# Reshaping a nanobody against a Paenibacillus NIPSNAP protein

The starting design was a 114-residue nanobody set against a largely helical surface of a NIPSNAP protein from Paenibacillus. All structures and outcomes here are predictions, and no affinity was measured.

Target sequence: MGIVFAEYRIDAASRTDYLTWAAVLKQEHARLEVYEGTEQPNLFVEIWSGLSDEEYAALKTARIGGGGGEASDGPADGRLDGWRTMERWVVGGRGKIHMWQFKPIEAEKA

Starting nanobody: QVQLVESGGGLVQVGGSLRLSCVVSGSIFFGLSMGWYRQAPGKRREMVADIILGVLPKYAGSVKGRFTISRDNAKKTSYLQMNNVKPEDTGVYYCRLEKSREYWGQGTQVTVSS

In silico complex, binder last:
């Protein structure tokens, strides 16, 4: 199984709010680990283990609108509650949340 | 202390409609996969509908176009709208939540009568 990698920079003034949000996310999702750059303060990386292709598509839609493109803001009436809360803390906004799926490398055929 | 309580089951005529509810307590509900399964007597519990990571609806082929899953985050409630019900929809309907493990409600009986 592969991983899903997400990367973003959090505005320094929003760090405490972000860490509170991230702590809840980690508590609710056992397949998530979150790291901070050792030489880049407020640069954060999420690593999700064992997500299916369908789960990756769902996560990408929830976080950045399904294509890594510009935000589909959608109504703020709660359908994407919690997932989109953090985007207001991201330097450059939702469009600077970079998310990709990675698979294990395979041995070459003979 | 995650608890799931289903309600809304009962007797419904073929072609009729019924709405099931599942209230979640002890969890934040945000972003978790949640759905509905059903079990007829002597059969295995089968997926009916699921909202993957709280955003992507998925349906069993036998219910597509007839059933709709939804949720209300403020009420921590998942809904299953069952329309145009058929006799094969009879069974005990269970709410499921995936967090660190699977959590299940106690089930609500749906009986489709002709």
């Amino acid at each position: 199984m592969g991983i899903v990698f997400a990367e973003y920079r959090i505005d320094a003034a929003s760090r405490t709010d972000y860490l509170t949000w991230a702590a809840v996310l980690k508590q609710e999702h056992a397949r998530l680990e979150v790291y901070e750059g050792t030489e880049q303060p407020n640069l954060f990386v999420e690593i999700w283990s064992g997500l299916s292709d369908e789960e990756y598509a769902a996560l990408k839609t929830a976080r950045i609108g399904g294509g890594g493109g510009e935000a589909s803001d959608g109504p703020a009436d709660g359908r994407l509650d919690g997932w989109r809360t953090m985007e207001r803390w991201v330097v450059g906004g939702r469009g600077k949340i970079h998310m990709w799926q990675f698979k294990p490398i395979e041995a070459e055929k003979a | 202390q995650v608890q799931l309580v289903e309600s809304g089951g009962g007797l419904v005529q073929v072609g009729g409609s019924l709405r099931l509810s599942c209230v979640v307590s002890g969890s934040i509900f945000f972003g978790l996969s949640m759905g509905w399964y059903r079990q007829a007597p002597g059969k295995r519990r089968e997926m009916v509908a699921d909202i993957i990571l709280g955003v992507l609806p998925k349906y069993a082929g036998s219910v597509k176009g007839r059933f709709t899953i939804s949720r209300d985050n403020a009420k921590k409630t998942s809904y299953l709208q069952m329309n145009n019900v058929k006799p094969e929809d009879t069974g005990v309907y269970y709410c499921r939540l995936e967090k660190s493990r699977e959590y299940w409600g106690q089930g609500t009986q749906v009986t489709v009568s002709s």

Numbering runs sequentially along each chain, without an antibody scheme. In CDR1, Phe30 rested against the target's Trp21, Leu25, Gly82 and Trp83. Ser27 and Leu32, along with Lys99 of CDR3, gathered around target Glu28. CDR2 lay along the target helix from Glu54 to Ala62, and its Leu53 also made a backbone hydrogen bond to target Trp83.

Each step mutated the nanobody's best version so far, called the parent.

1. F30L/L32D/G54R sent computed binding sharply down. No reliable pose emerged, so explanations are inferences from the parent. Leu30 offered less surface to the target's hydrophobic patch, and Asp32 would have put a negative charge beside target Glu28.

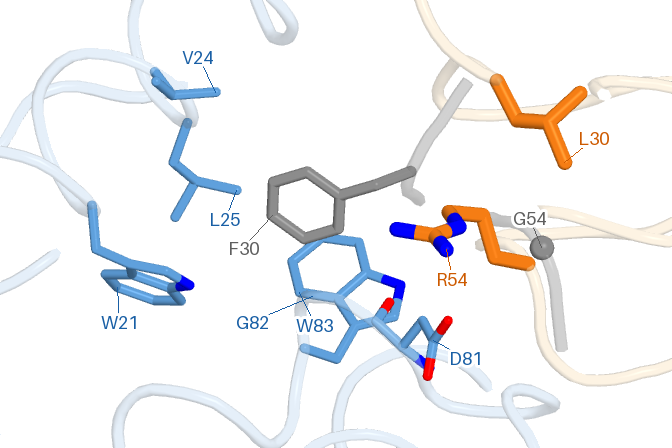
F30L and G54R laid onto the parent's pose near target Trp21, Leu25 and Trp83, with old side chains gray, new ones orange and target residues blue. Each close-up shows one of several predicted models, with close polar atoms joined by dashes; only those that persist from model to model count as bonds in the text.

2. S27R/F30V/L53A scored far below the parent and could not be placed with confidence. Arginine might have suited target Glu28, but the other mutations trimmed two hydrophobic contacts at once, including Leu53's reach to target Ala58 and Leu59.

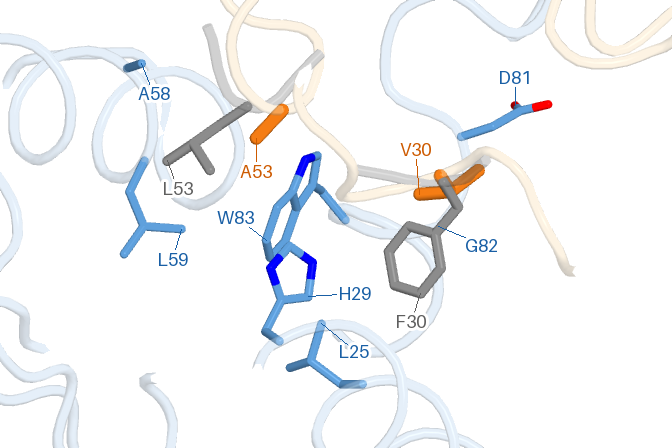
F30V and L53A laid onto the parent's pose, with target Leu25, Leu59 and Trp83.

3. With I28W/L32H/K99H, predicted affinity decreased. Both histidines hydrogen-bonded to target Glu28, but the pose shifted, and Lys99's salt bridge and Ser27's hydrogen bond to that residue disappeared. Trp28 found no steady partner. Mostly neutral histidines may have been a poor trade for a charge pair.

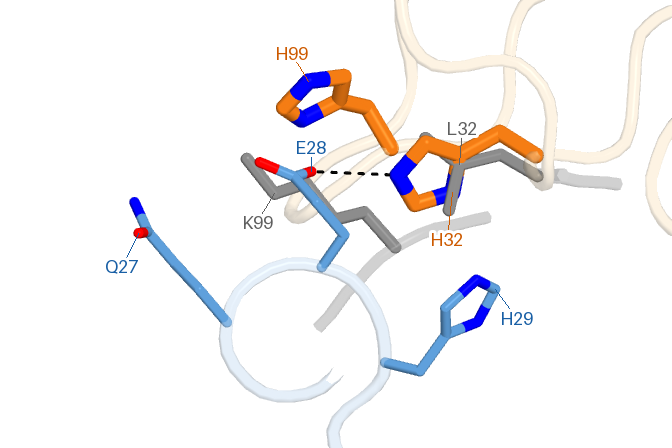
L32H and K99H beside target Gln27, Glu28 and His29.

4. F30M/G31L/L53W was predicted to be very harmful and left the pose uncertain. Gly31 had only grazed target His29 and Trp83, so a leucine there, together with a bulky Trp53, may have crowded the interface.

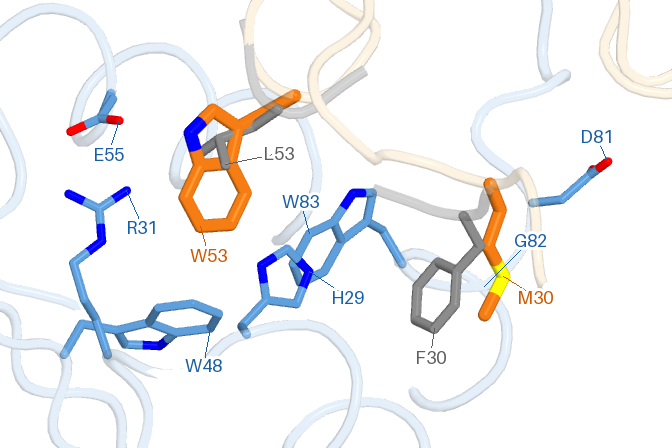
L53W and F30M near target His29, Trp48 and Trp83.

5. G31E/L56F/K58Q was expected to reduce affinity greatly. No dependable complex was found. Gln58 could not keep lysine's salt bridge to target Glu54, while Glu31 added negative charge facing an already acidic surface.

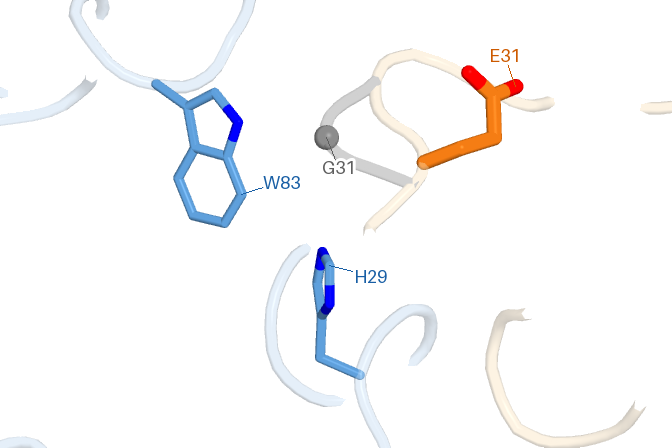
G31E laid onto the parent's pose beside target His29 and Trp83.

6. For S27K/L53R/K99H, computed binding fell steeply, with no trustworthy pose. Positive charge might seem to suit this target, but Arg53 replaced a leucine in partly hydrophobic surroundings, and His99 gave up the lysine that paired with target Glu28.

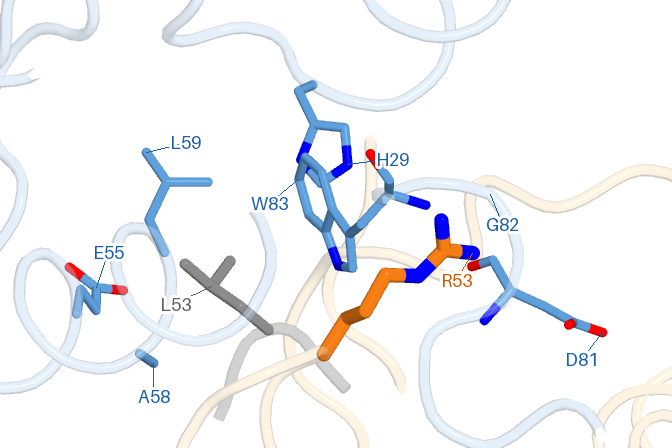
L53R laid onto the parent's pose among target Glu55, Leu59 and Trp83.

7. P57I/S100R/R101G scored above the parent and replaced it. Ser100 had made no steady contact, whereas Arg100 hydrogen-bonded to the backbone of target Lys26 and Gln27 and leaned against target Ala30. Arginine suits the exposed carbonyls at a helix end, making it the likeliest contributor, though it was not tested alone. Positions 57 and 101 still had no steady partner. As the pose shifted, Leu56 gained contact with target Glu55, Leu53 lost it, and Ile52 left target Glu54.

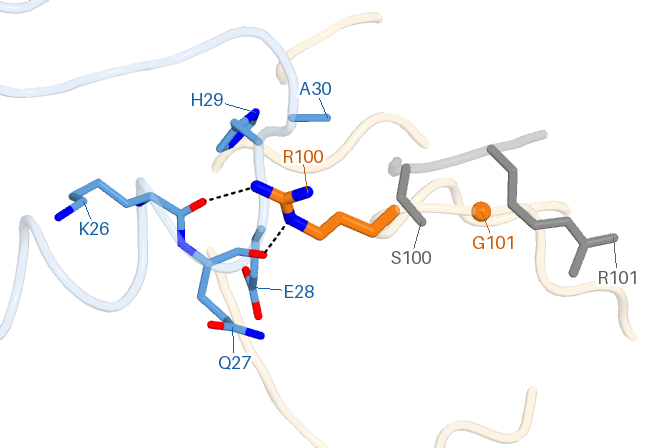
S100R and R101G near the target stretch from Lys26 to Ala30.

8. L53W/V55G/I57V dropped far below the new parent in predicted affinity, and its placement was unresolved. Gly55 removed the side chain that had covered target Ala58, Ala62 and Trp83, while Trp53 may have disturbed the backbone hydrogen bond to that tryptophan.

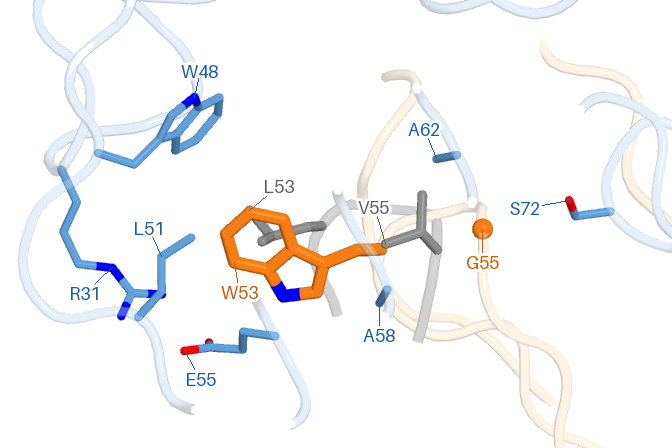
L53W and V55G with target Trp48, Glu55, Ala58 and Ala62.

9. Computed binding went down sharply with I28F/F29Y/L53T, which gave no convincing pose. Ile28 and Phe29 had both been near target Glu28, and enlarging them may have crowded it. Thr53 also put a short, polar side chain in place of leucine.

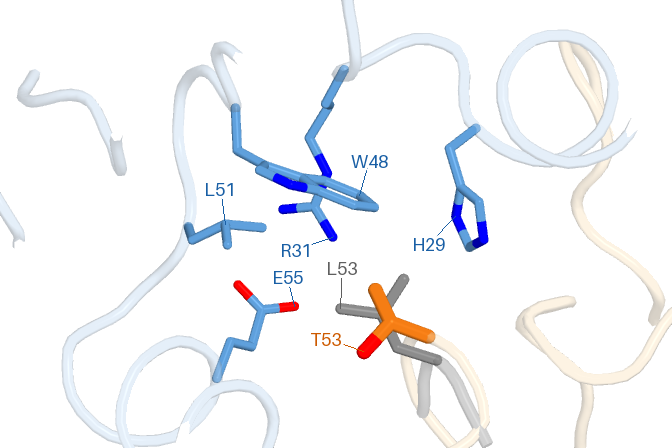
L53T near target Arg31, Trp48 and Leu51.

10. I28F/L53V/K58G was likewise expected to reduce affinity severely. The binding mode was unclear, but Gly58 necessarily gave up the salt bridge to target Glu54. Valine kept position 53 hydrophobic while shortening its reach.

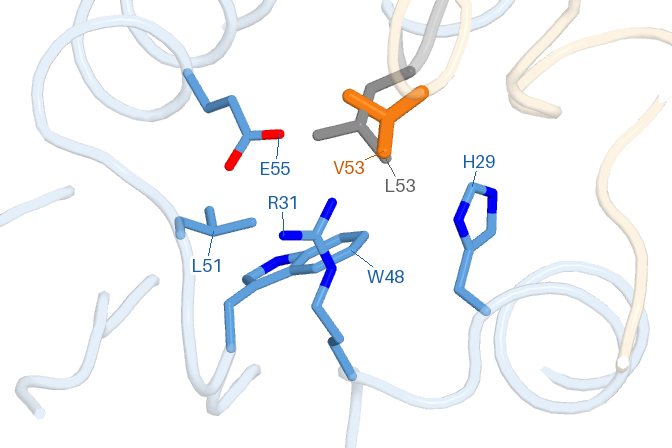
L53V laid onto the parent's pose near target Trp48, Leu51 and Glu55.

11. G31D/L32F/L56I scored far below the parent, without a credible pose. Asp31 introduced an acid near target His29 and Trp83. The other mutations reshaped leucines that had fitted against target Glu28 and the helix carrying target Glu54, Glu55 and Ala58. Any of them could have been responsible.

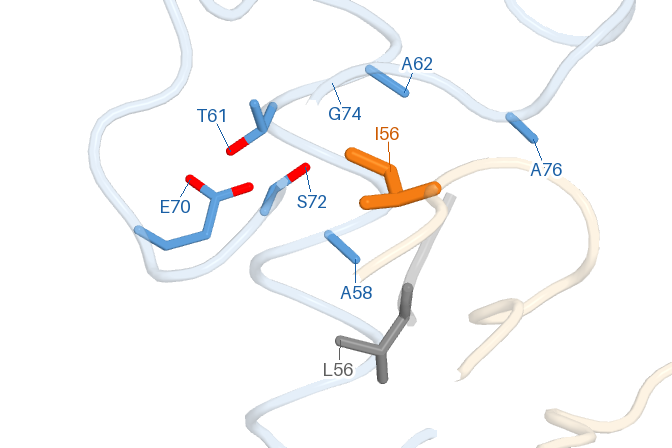
L56I with target Ala58, Thr61 and Ala62.

12. L32M/L53F/G54D was predicted to be strongly harmful. In a shifted pose, Phe53 touched target Trp48, Leu51, Glu55, Ala58 and Leu59, while Asp54 met target Arg79 and hydrogen-bonded to target Trp83. However, position 53 lost its backbone hydrogen bond, Met32 lost hold of target Glu28, and the nanobody's Arg71 came close to the like-charged target Arg79. Those costs apparently outweighed the new contacts.

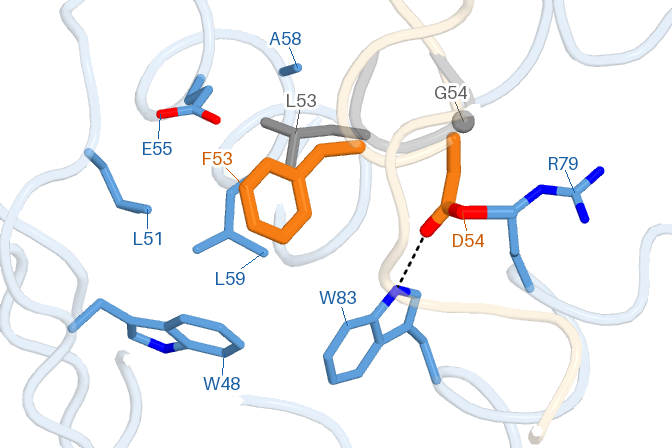
L53F and G54D near target Trp48, Leu59, Arg79 and Trp83, with the old binder laid onto the new pose.

13. F29T/F30G/K99T was expected to enhance affinity and became the parent. Phe29 had touched only target Glu28, but Thr29 nestled against target Trp21, Val24 and Leu25 and hydrogen-bonded to Glu28 through both backbone and side chain. Gly30 kept only glancing contacts, so losing its ring may have let threonine take over the patch. Leu53 also gained contact with target Trp48 and Leu51. Thr99 still touched target Glu28, and the gain came despite the loss of that salt bridge.

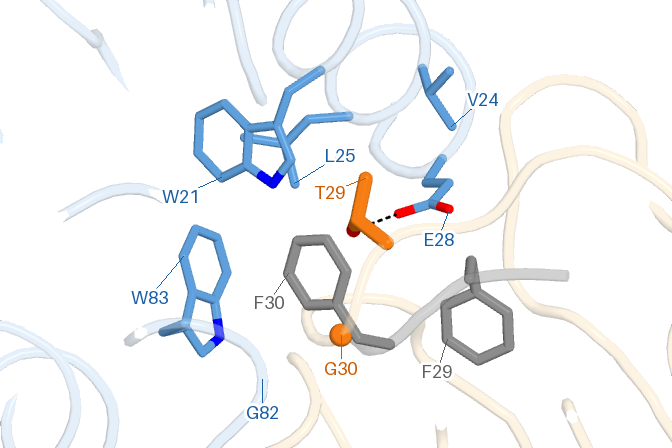
F29T and F30G with target Trp21, Val24, Leu25, Glu28 and Trp83.

14. After S27T/G30A/L56V, predicted affinity decreased greatly and no firm pose remained. The rearranged CDR1 may have needed glycine's flexibility near target Gly82 and Trp83. Alternatively, Thr27 may have fitted poorly against target Val24, or Val56 fallen short of the helix.

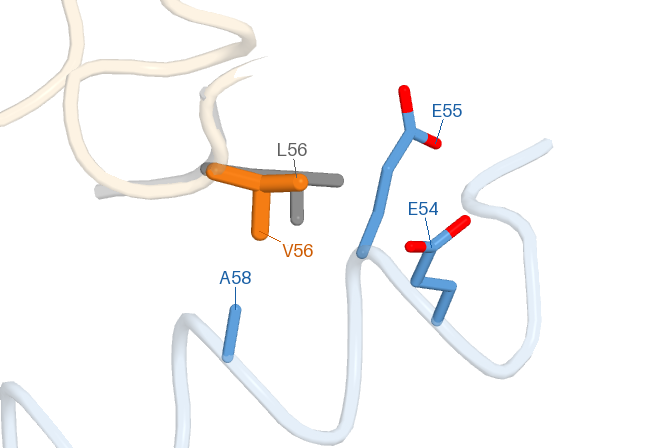
L56V laid onto the parent's pose beside target Glu54, Glu55 and Ala58.

15. G30E/S33T/L53V sent computed binding far down and yielded no reliable complex. Glu30 put a charged side chain close to target Trp83, and Val53 probably could not match leucine's reach to target Trp48 and Leu51.

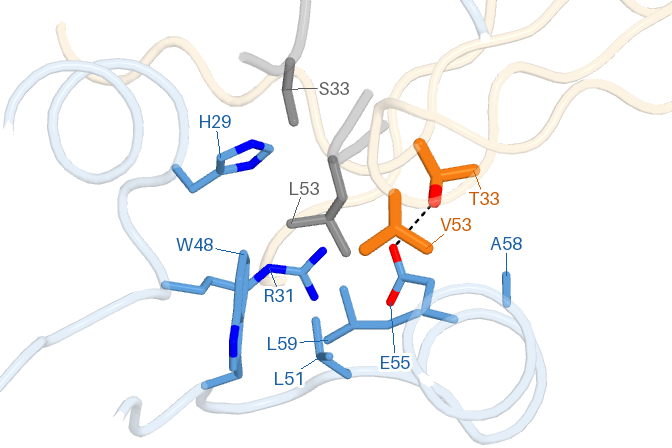
L53V and S33T near target His29, Trp48 and Leu51.

16. T29S/T99V/R100K scored below the parent. Ser29 kept the hydrogen bonds to target Glu28 but, lacking threonine's methyl, lost target Val24. Val99 still touched target Glu28. Lys100 merely rested against target Gln27, without arginine's hydrogen bonds to the backbone of target Lys26, Gln27 and Leu32. Both losses plausibly contributed.

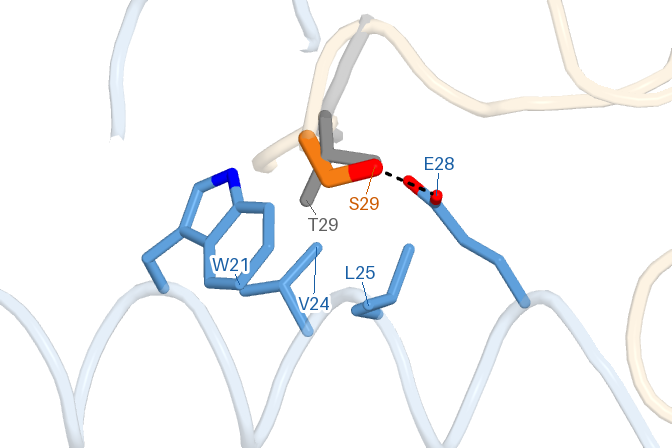
T29S with target Trp21, Val24, Leu25 and Glu28.

The best design came from step 13 and carried F29T/F30G/P57I/K99T/S100R/R101G. Its computed binding was far above the starting design's, although the modelled interface was only moderately confident.

Final nanobody: QVQLVESGGGLVQVGGSLRLSCVVSGSITGGLSMGWYRQAPGKRREMVADIILGVLIKYAGSVKGRFTISRDNAKKTSYLQMNNVKPEDTGVYYCRLETRGEYWGQGTQVTVSS

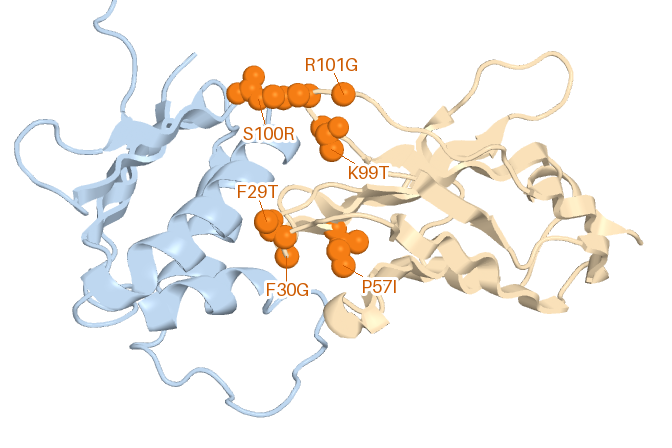
The final complex, with the target pale blue, the nanobody pale orange and side chains that differ from the start as orange spheres.

What does this target want from a binder? Mutations always came in groups, so preferences at single positions remain inferences. In CDR1, the predictions favor threonine at 29, covering the target's Trp21, Val24 and Leu25 while hydrogen-bonding to its Glu28. They pair it with glycines at 30 and 31 and leucine at 32. In CDR3, they favor arginine at 100, which can donate several hydrogen bonds to the target backbone around Lys26.

In CDR2, they favor leucine at 53, against target Trp48 and Leu51, with its backbone hydrogen bond to target Trp83. Every variant that replaced it scored far lower. Hydrophobic Val55 and Leu56 cover the target helix around Ala58, and Lys58 pairs with target Glu54. The predictions argue against resizing these CDR2 side chains, giving position 31 a side chain, or adding acidic residues to CDR1.